# Reading a nanobody interface with a Burkholderia acyl carrier protein

A helical leucine sits at the heart of this site on acyl carrier protein from Burkholderia. A methionine and a phenylalanine extend the nonpolar surface, and a run of aspartates adds negative charge. The binder is a 124-residue nanobody. All structures and binding changes described here are computed predictions, not experimental observations.

Target sequence: MSESLQFKEPIRKRLAELLKDREIGDDDDFFDLGASSLSIVELQVKIEEDLGVTVPTAKLMLAPTLAGWTGLYRAAAVAATAVEK

Starting nanobody: EVQLLESGGGEVQPGGSLRLSCAASGFTLSSEWSSWYRQAPGKQREWVSTISTDGETAYAESVKGRFTISRDNAKNTLYLQMSSLRAEDTAVYYCATREIIEVGGGILFLDRYWGQGTLVTVKP

Predicted structure:
Amino acid sequence: MSESLQFKEPIRKRLAELLKDREIGDDDDFFDLGASSLSIVELQVKIEEDLGVTVPTAKLMLAPTLAGWTGLYRAAAVAATAVEK
Amino acid sequence: EVQLLESGGGEVQPGGSLRLSCAASGFTLSSEWSSWYRQAPGKQREWVSTISTDGETAYAESVKGRFTISRDNAKNTLYLQMSSLRAEDTAVYYCATREIIEVGGGILFLDRYWGQGTLVTVKP
Repeated sequence: MSESLQFKEPIRKRLAELLKDREIGDDDDFFDLGASSLSIVELQVKIEEDLGVTVPTAKLMLAPTLAGWTGLYRAAAVAATAVEK
Repeated sequence: EVQLLESGGGEVQPGGSLRLSCAASGFTLSSEWSSWYRQAPGKQREWVSTISTDGETAYAESVKGRFTISRDNAKNTLYLQMSSLRAEDTAVYYCATREIIEVGGGILFLDRYWGQGTLVTVKP
């Protein structure tokens, strides 16, 4: 809910830049929206710079949607915080 | 020749169950990433579920807890077990596979191959 918004909006912003601000539903497949494998990797790099956390590319490709990536980056952020503390 | 053949669609009452099958020929299904998609009339095609070559799975939020993707390597067949079906699950369901190449620690997706689809109708 509110945690999803913390990660979802940075991801949506970068995705909108890539896909020219088209409407992006939570379960729309990025490849159906016009992304390529290369553009998805470029998107990953920018999002990880924004959020300061990383997710393996293979996991991101399993769920190539806004909702999928939001959940993955939220989980990665929780894990990174636990390790550092 | 590479082919994907979906089957198992049909009409079902709300709350019912169906199992969709996608038989692959011309390649080894377990060597590729496989997915289910669906498209309701007049709507954009949406992703439903994926299973990786390693057997990791992911699901769209709208189907989590109700749908299960699986693969039977001996039969070279992908399945989607659907339960607790609702009217909004009415759609043509497609299986798709995608070769991957691991290059320099990254993943490149090659073209997706699609089945012809199987219609699932959940009665009101």

Numbering runs sequentially along each chain and follows no antibody scheme. At the start, binder Trp33, Thr50 and Ala58 surround that leucine, target Leu62. The binder's CDR3 loop reaches target Phe31, Ser37 and Met61, while its Arg45 and Arg112 pair with target Asp32. Each design is compared with the parent, meaning the best design so far.

Design 1. F109M leaves predicted affinity about the same, and the parent stays. In CDR3, methionine lies against target Phe31 and Met61 as phenylalanine does, and the backbone hydrogen bond to target Ser37 survives. A flexible nonpolar chain can apparently stand in for the ring.

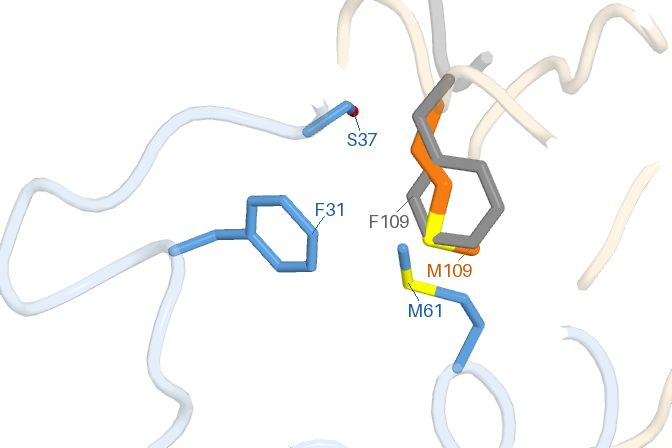
F109M is shown with the old side chain gray, the new one orange, and target Phe31, Ser37 and Met61 blue. Throughout, dashed lines are the polar contacts of just the one model drawn; the text goes by what most predictions agree on, which may be fewer bonds.

Design 2. With E56D, the modelled interface is essentially unchanged, so the mutation is not kept. Binder Glu56 in CDR2 only grazes target Lys59 and Leu62. Aspartate, one carbon shorter but equally charged, grazes just the leucine, so little seems to be lost.

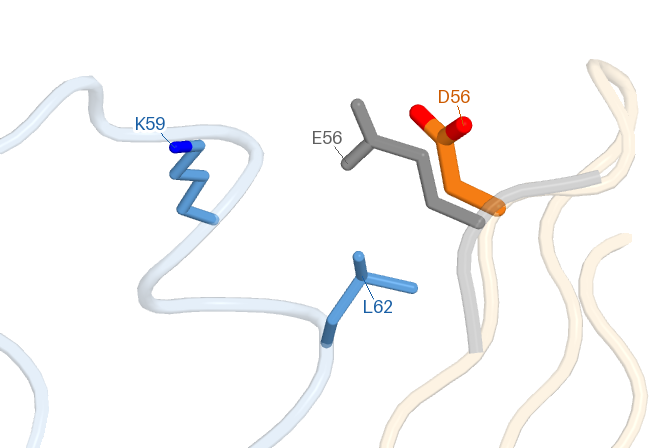
E56D appears beside target Lys59 and Leu62.

Design 3. T50W, E56Y and I107F together are expected to hurt. In the parent, binder Thr50 touches target Leu62 and hydrogen-bonds to its backbone, while binder Ile107 rests on target Ala58. Tryptophan removes the threonine hydroxyl and every mutation adds bulk, but the variant cannot be placed reliably, and no single change can be blamed.

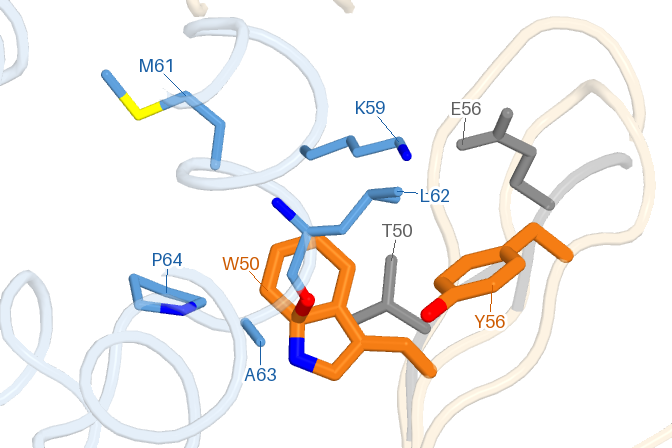
T50W and E56Y are drawn with target Lys59, Met61, Leu62, Ala63 and Pro64.

Design 4. A58W makes predicted affinity fall. The binder's Ala58, in CDR2, sets its methyl group against target Leu62. Where tryptophan would lie is uncertain, though its large rings may simply not fit there.

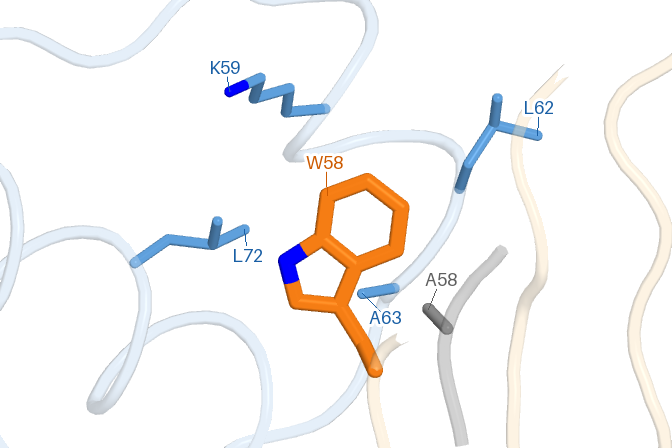
Binder mutation A58W is shown near target Lys59, Leu62, Ala63 and Leu72.

Design 5. The combination of T53P, R98H and F109P is predicted to destabilize the complex. Binder Thr53 has no lasting target contact, but Arg98 and Phe109 both lean on target Phe31. No dependable arrangement emerges for the variant. Lost packing could be responsible, as could the limits proline places on loop shape.

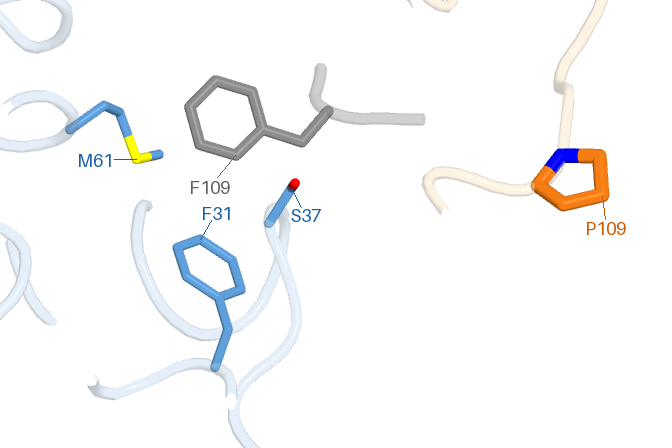
F109P is overlaid on the parent's pose, with target Phe31, Ser37 and Met61.

Design 6. With R98L alone, the modelled interface deteriorates. Binder Arg98 in CDR3 lies against target Phe31, and arginine's flat, positively charged tip generally suits an aromatic ring. Leucine may lack the necessary reach or charge, although its own contacts are unresolved.

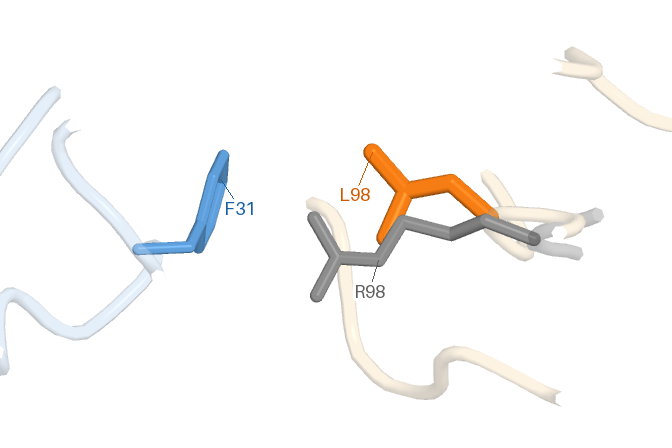
R98L is drawn next to target Phe31.

Design 7. T50L, S52Y and A58I, all in CDR2, cause predicted affinity to fall. The original residues are small and border target Leu62, with binder Ser52 only brushing it. The variant has no trustworthy placement, but crowding and loss of the threonine's hydrogen bond are both plausible causes.

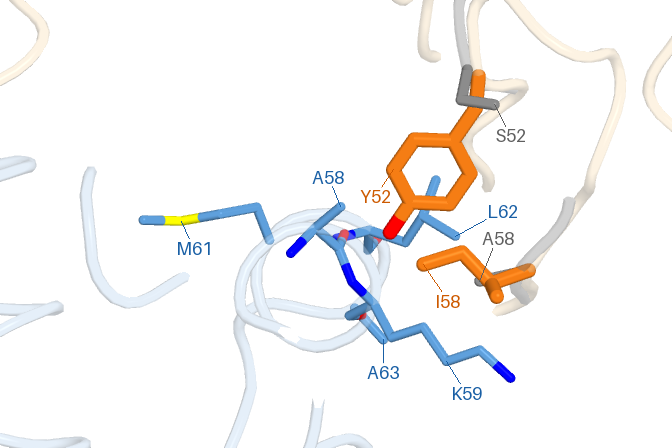
S52Y and A58I are superimposed on the parent's pose near target Ala58, Lys59, Met61, Leu62 and Ala63.

Design 8. W33L is expected to hurt. Binder Trp33 in CDR1 spans target Met61 and Leu62. The new geometry is uncertain, but since leucine is also nonpolar, the result suggests that this patch favors the breadth of tryptophan.

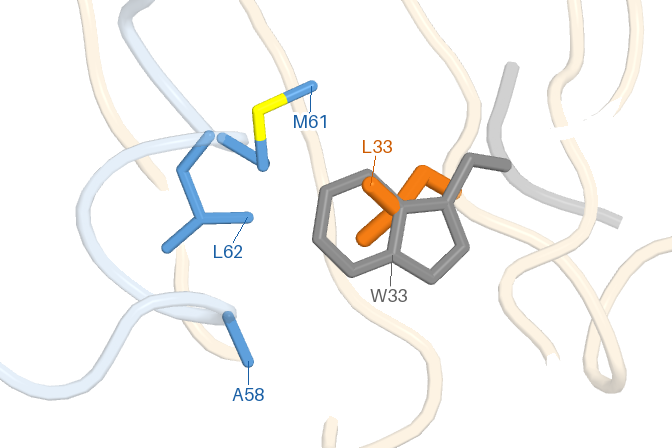
W33L appears with target Ala58, Met61 and Leu62.

Design 9. With S52N, predicted affinity rises, and this design becomes the parent. Where serine scarcely reaches target Leu62, asparagine settles against it, and binder Ile107 gains contact with target Thr57. A modest increase in size appears to fill spare room beside the leucine.

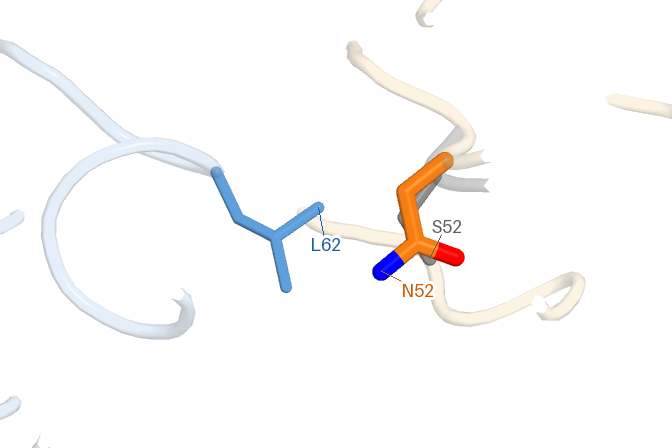
S52N is shown beside target Leu62.

Design 10. R98M is predicted to destabilize the complex severely. Methionine is long and flexible, yet the model cannot establish whether it replaces arginine's contact with target Phe31. Taken with R98L, this suggests that a nonpolar chain is insufficient and that arginine's charged tip matters.

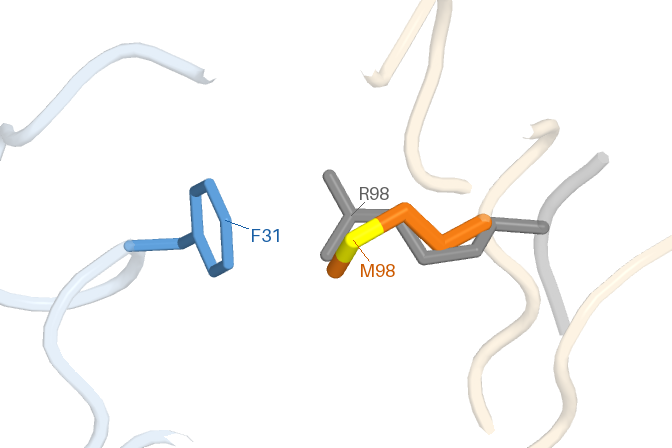
R98M appears alongside target Phe31.

Design 11. Under L108T, F109I and R112Y, the modelled interface deteriorates sharply. In the parent's CDR3, Leu108 skims target Ser37, Phe109 covers target Phe31 and Met61, and Arg112 forms salt bridges with target Asp29 and Asp32. Losing that positive charge is a reasonable suspect, but the mutations come together and their contacts are unknown.

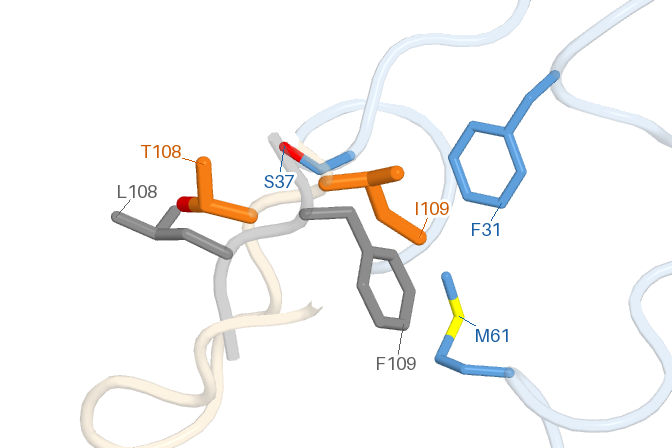
F109I and L108T are drawn with target Phe31, Ser37 and Met61.

Design 12. N52S, E56D and R112N are together expected to hurt. Binder residue 52 draws back from target Leu62, Asp56 lacks the salt bridge that Glu56 makes to target Lys59 in this parent, and Asn112 holds neither target aspartate. Binder Thr50 also loses its hydrogen bond. New contacts elsewhere, including a salt bridge from binder Arg98 to target Asp29, apparently fail to compensate.

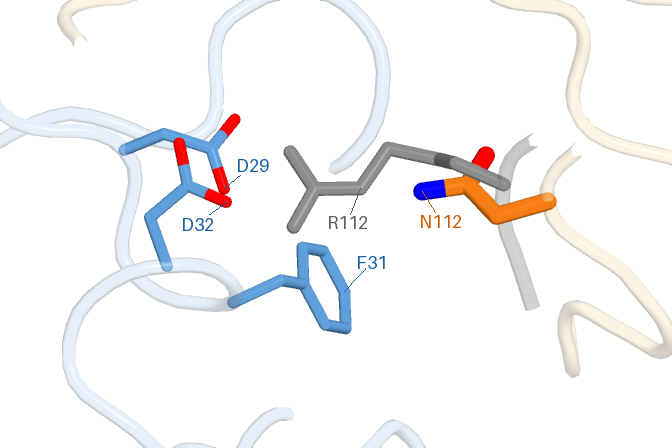
R112N is shown with target Asp29, Phe31 and Asp32.

Design 13. With S34A, G106I and I107L, the modelled interface improves, and all three pass into the new parent. In CDR3, Ile106 reaches target Val41, where glycine makes no stable contact. Binder Leu107 keeps the contact with target Ala58 but gives up target Thr57, and CDR1 residue 34 stays off the target. The added nonpolar packing is an attractive explanation, but no design isolates it.

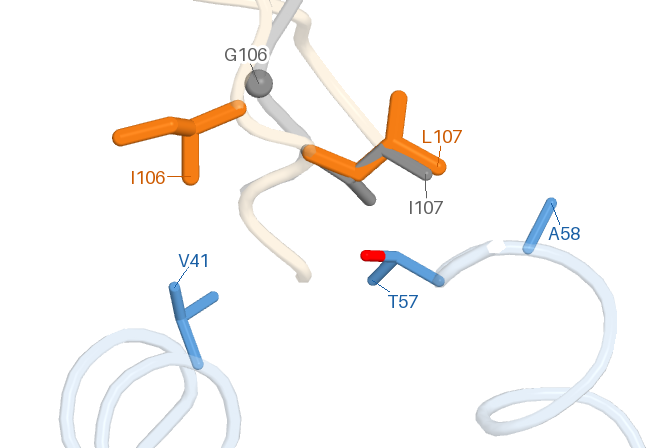
I107L and G106I appear with target Val41, Thr57 and Ala58.

Design 14. E56H makes predicted affinity fall steeply. Binder Glu56 only skirts target Lys59 and Leu62 in this parent, and the variant's placement is unclear, so contacts do not explain the size of the effect. Since aspartate is tolerated in design 2, lost negative charge or the bulk of a ring may be responsible.

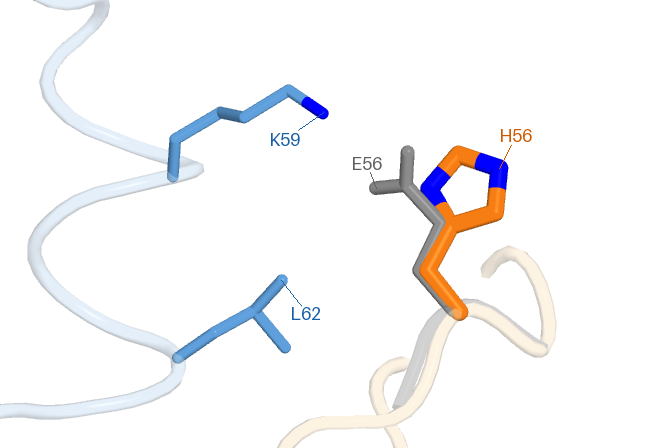
E56H is laid over the parent's pose beside target Lys59 and Leu62.

Design 15. R112Y on its own is expected to hurt badly. The parent's arginine bridges target Asp29 and Asp32, whereas the variant finds no convincing position. Tyrosine can donate a hydrogen bond but carries no positive charge, which probably makes it a poor partner for this acidic patch.

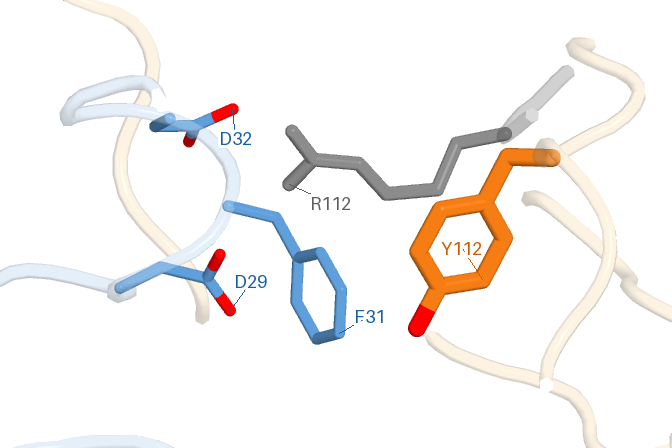
R112Y is drawn near target Asp29, Phe31 and Asp32.

Design 16. I100V is predicted to stabilize the complex and is carried forward as the parent. Neither side chain at this CDR3 position touches the target consistently, so contacts offer no explanation. Removing a methyl group might help the loop settle.

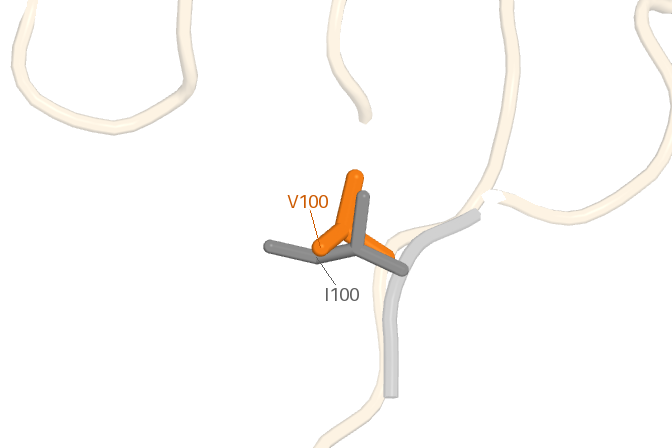
I100V is shown with no target residue close enough to draw.

Design 17. With E56Y, the modelled interface deteriorates greatly. Binder Glu56 makes only glancing contact with target Leu62, and the tyrosine's contacts cannot be assigned. The result echoes histidine, suggesting a preference for an acidic side chain without a ring.

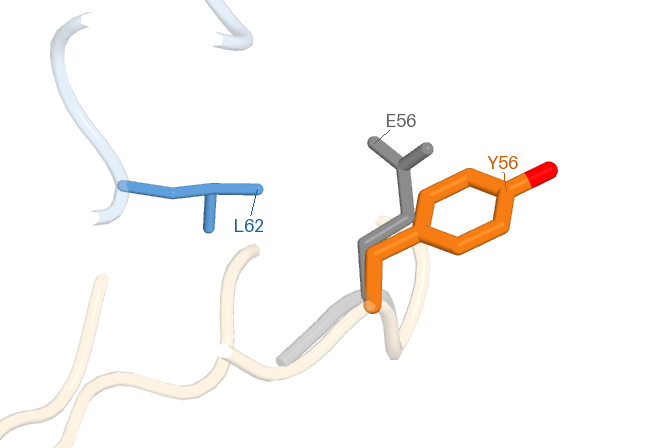
E56Y is overlaid on the parent's pose next to target Leu62.

Design 18. R112I brings a large fall in predicted affinity. Isoleucine makes no sustained target contact, so the salt bridges to target Asp29 and Asp32 disappear. Binder Trp47 also leaves target Pro64, although binder Phe109 regains target Phe31. As with tyrosine, the missing charge is the likeliest cause.

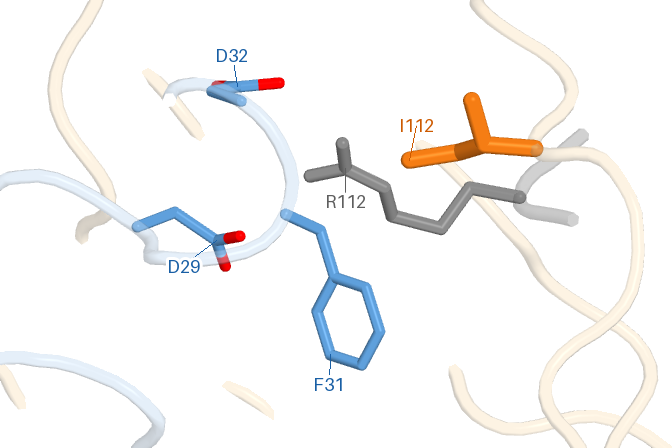
R112I appears with target Asp29, Phe31 and Asp32.

Design 19. E56D, L108V and F109I are jointly predicted to destabilize the complex. Binder residue 56 still brushes target Leu62, while residue 108 loses its faint touch on target Ser37. Binder Ile109 retains packing with target Met61 but lacks the backbone hydrogen bond to target Ser37, and binder Trp47 loses target Pro64. Adjacent side chains that branch near the backbone may distort CDR3, though their effects cannot be separated.

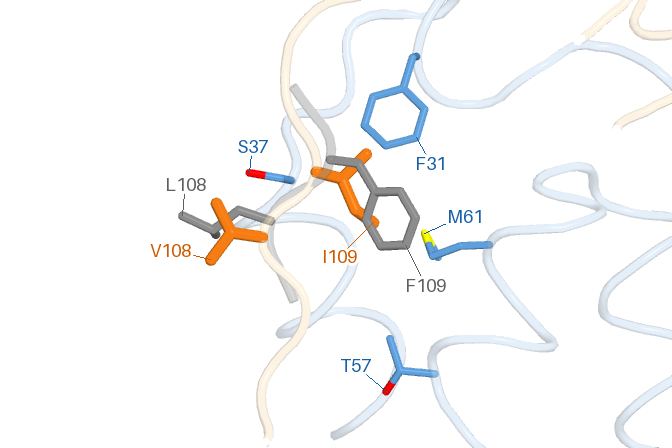
F109I and L108V are shown with target Phe31, Ser37, Thr57 and Met61.

The best overall is design 16, which carries S34A, S52N, I100V, G106I and I107L. Its predicted binding is far better than that of the starting nanobody, with moderate confidence in the modelled interface.

Final nanobody: EVQLLESGGGEVQPGGSLRLSCAASGFTLSSEWASWYRQAPGKQREWVSTINTDGETAYAESVKGRFTISRDNAKNTLYLQMSSLRAEDTAVYYCATREVIEVGGILLFLDRYWGQGTLVTVKP

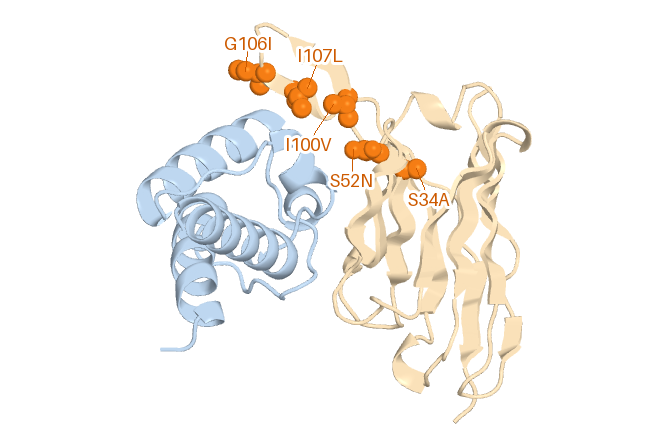
The whole final complex shows the target in pale blue, the binder in pale orange, and side chains that differ from the start as orange spheres.

The predictions favor a binder that fits closely around target Met61 and Leu62. On the binder, that means a broad aromatic at 33, a hydrogen-bonding threonine at 50, a modestly sized asparagine at 52 and a small residue at 58. In CDR3, they favor Arg98 against target Phe31, and phenylalanine or methionine at 109 with its backbone bonded to target Ser37. Binder Ala34, Ile106 and Leu107 are supported only as a group, and Val100 seems to act indirectly.

At the acidic patch, the model prefers binder Arg112 paired with target Asp29 and Asp32. Framework Tyr37 and Arg45 also engage these aspartates, and framework Trp47 covers target Ala63 through Thr65, though none of these binder residues is varied. The changes to avoid, on these predictions, are uncharged replacements for binder Arg98 or Arg112, leucine in place of Trp33, rings in place of the acid at 56, and bulky CDR2 side chains around target Leu62.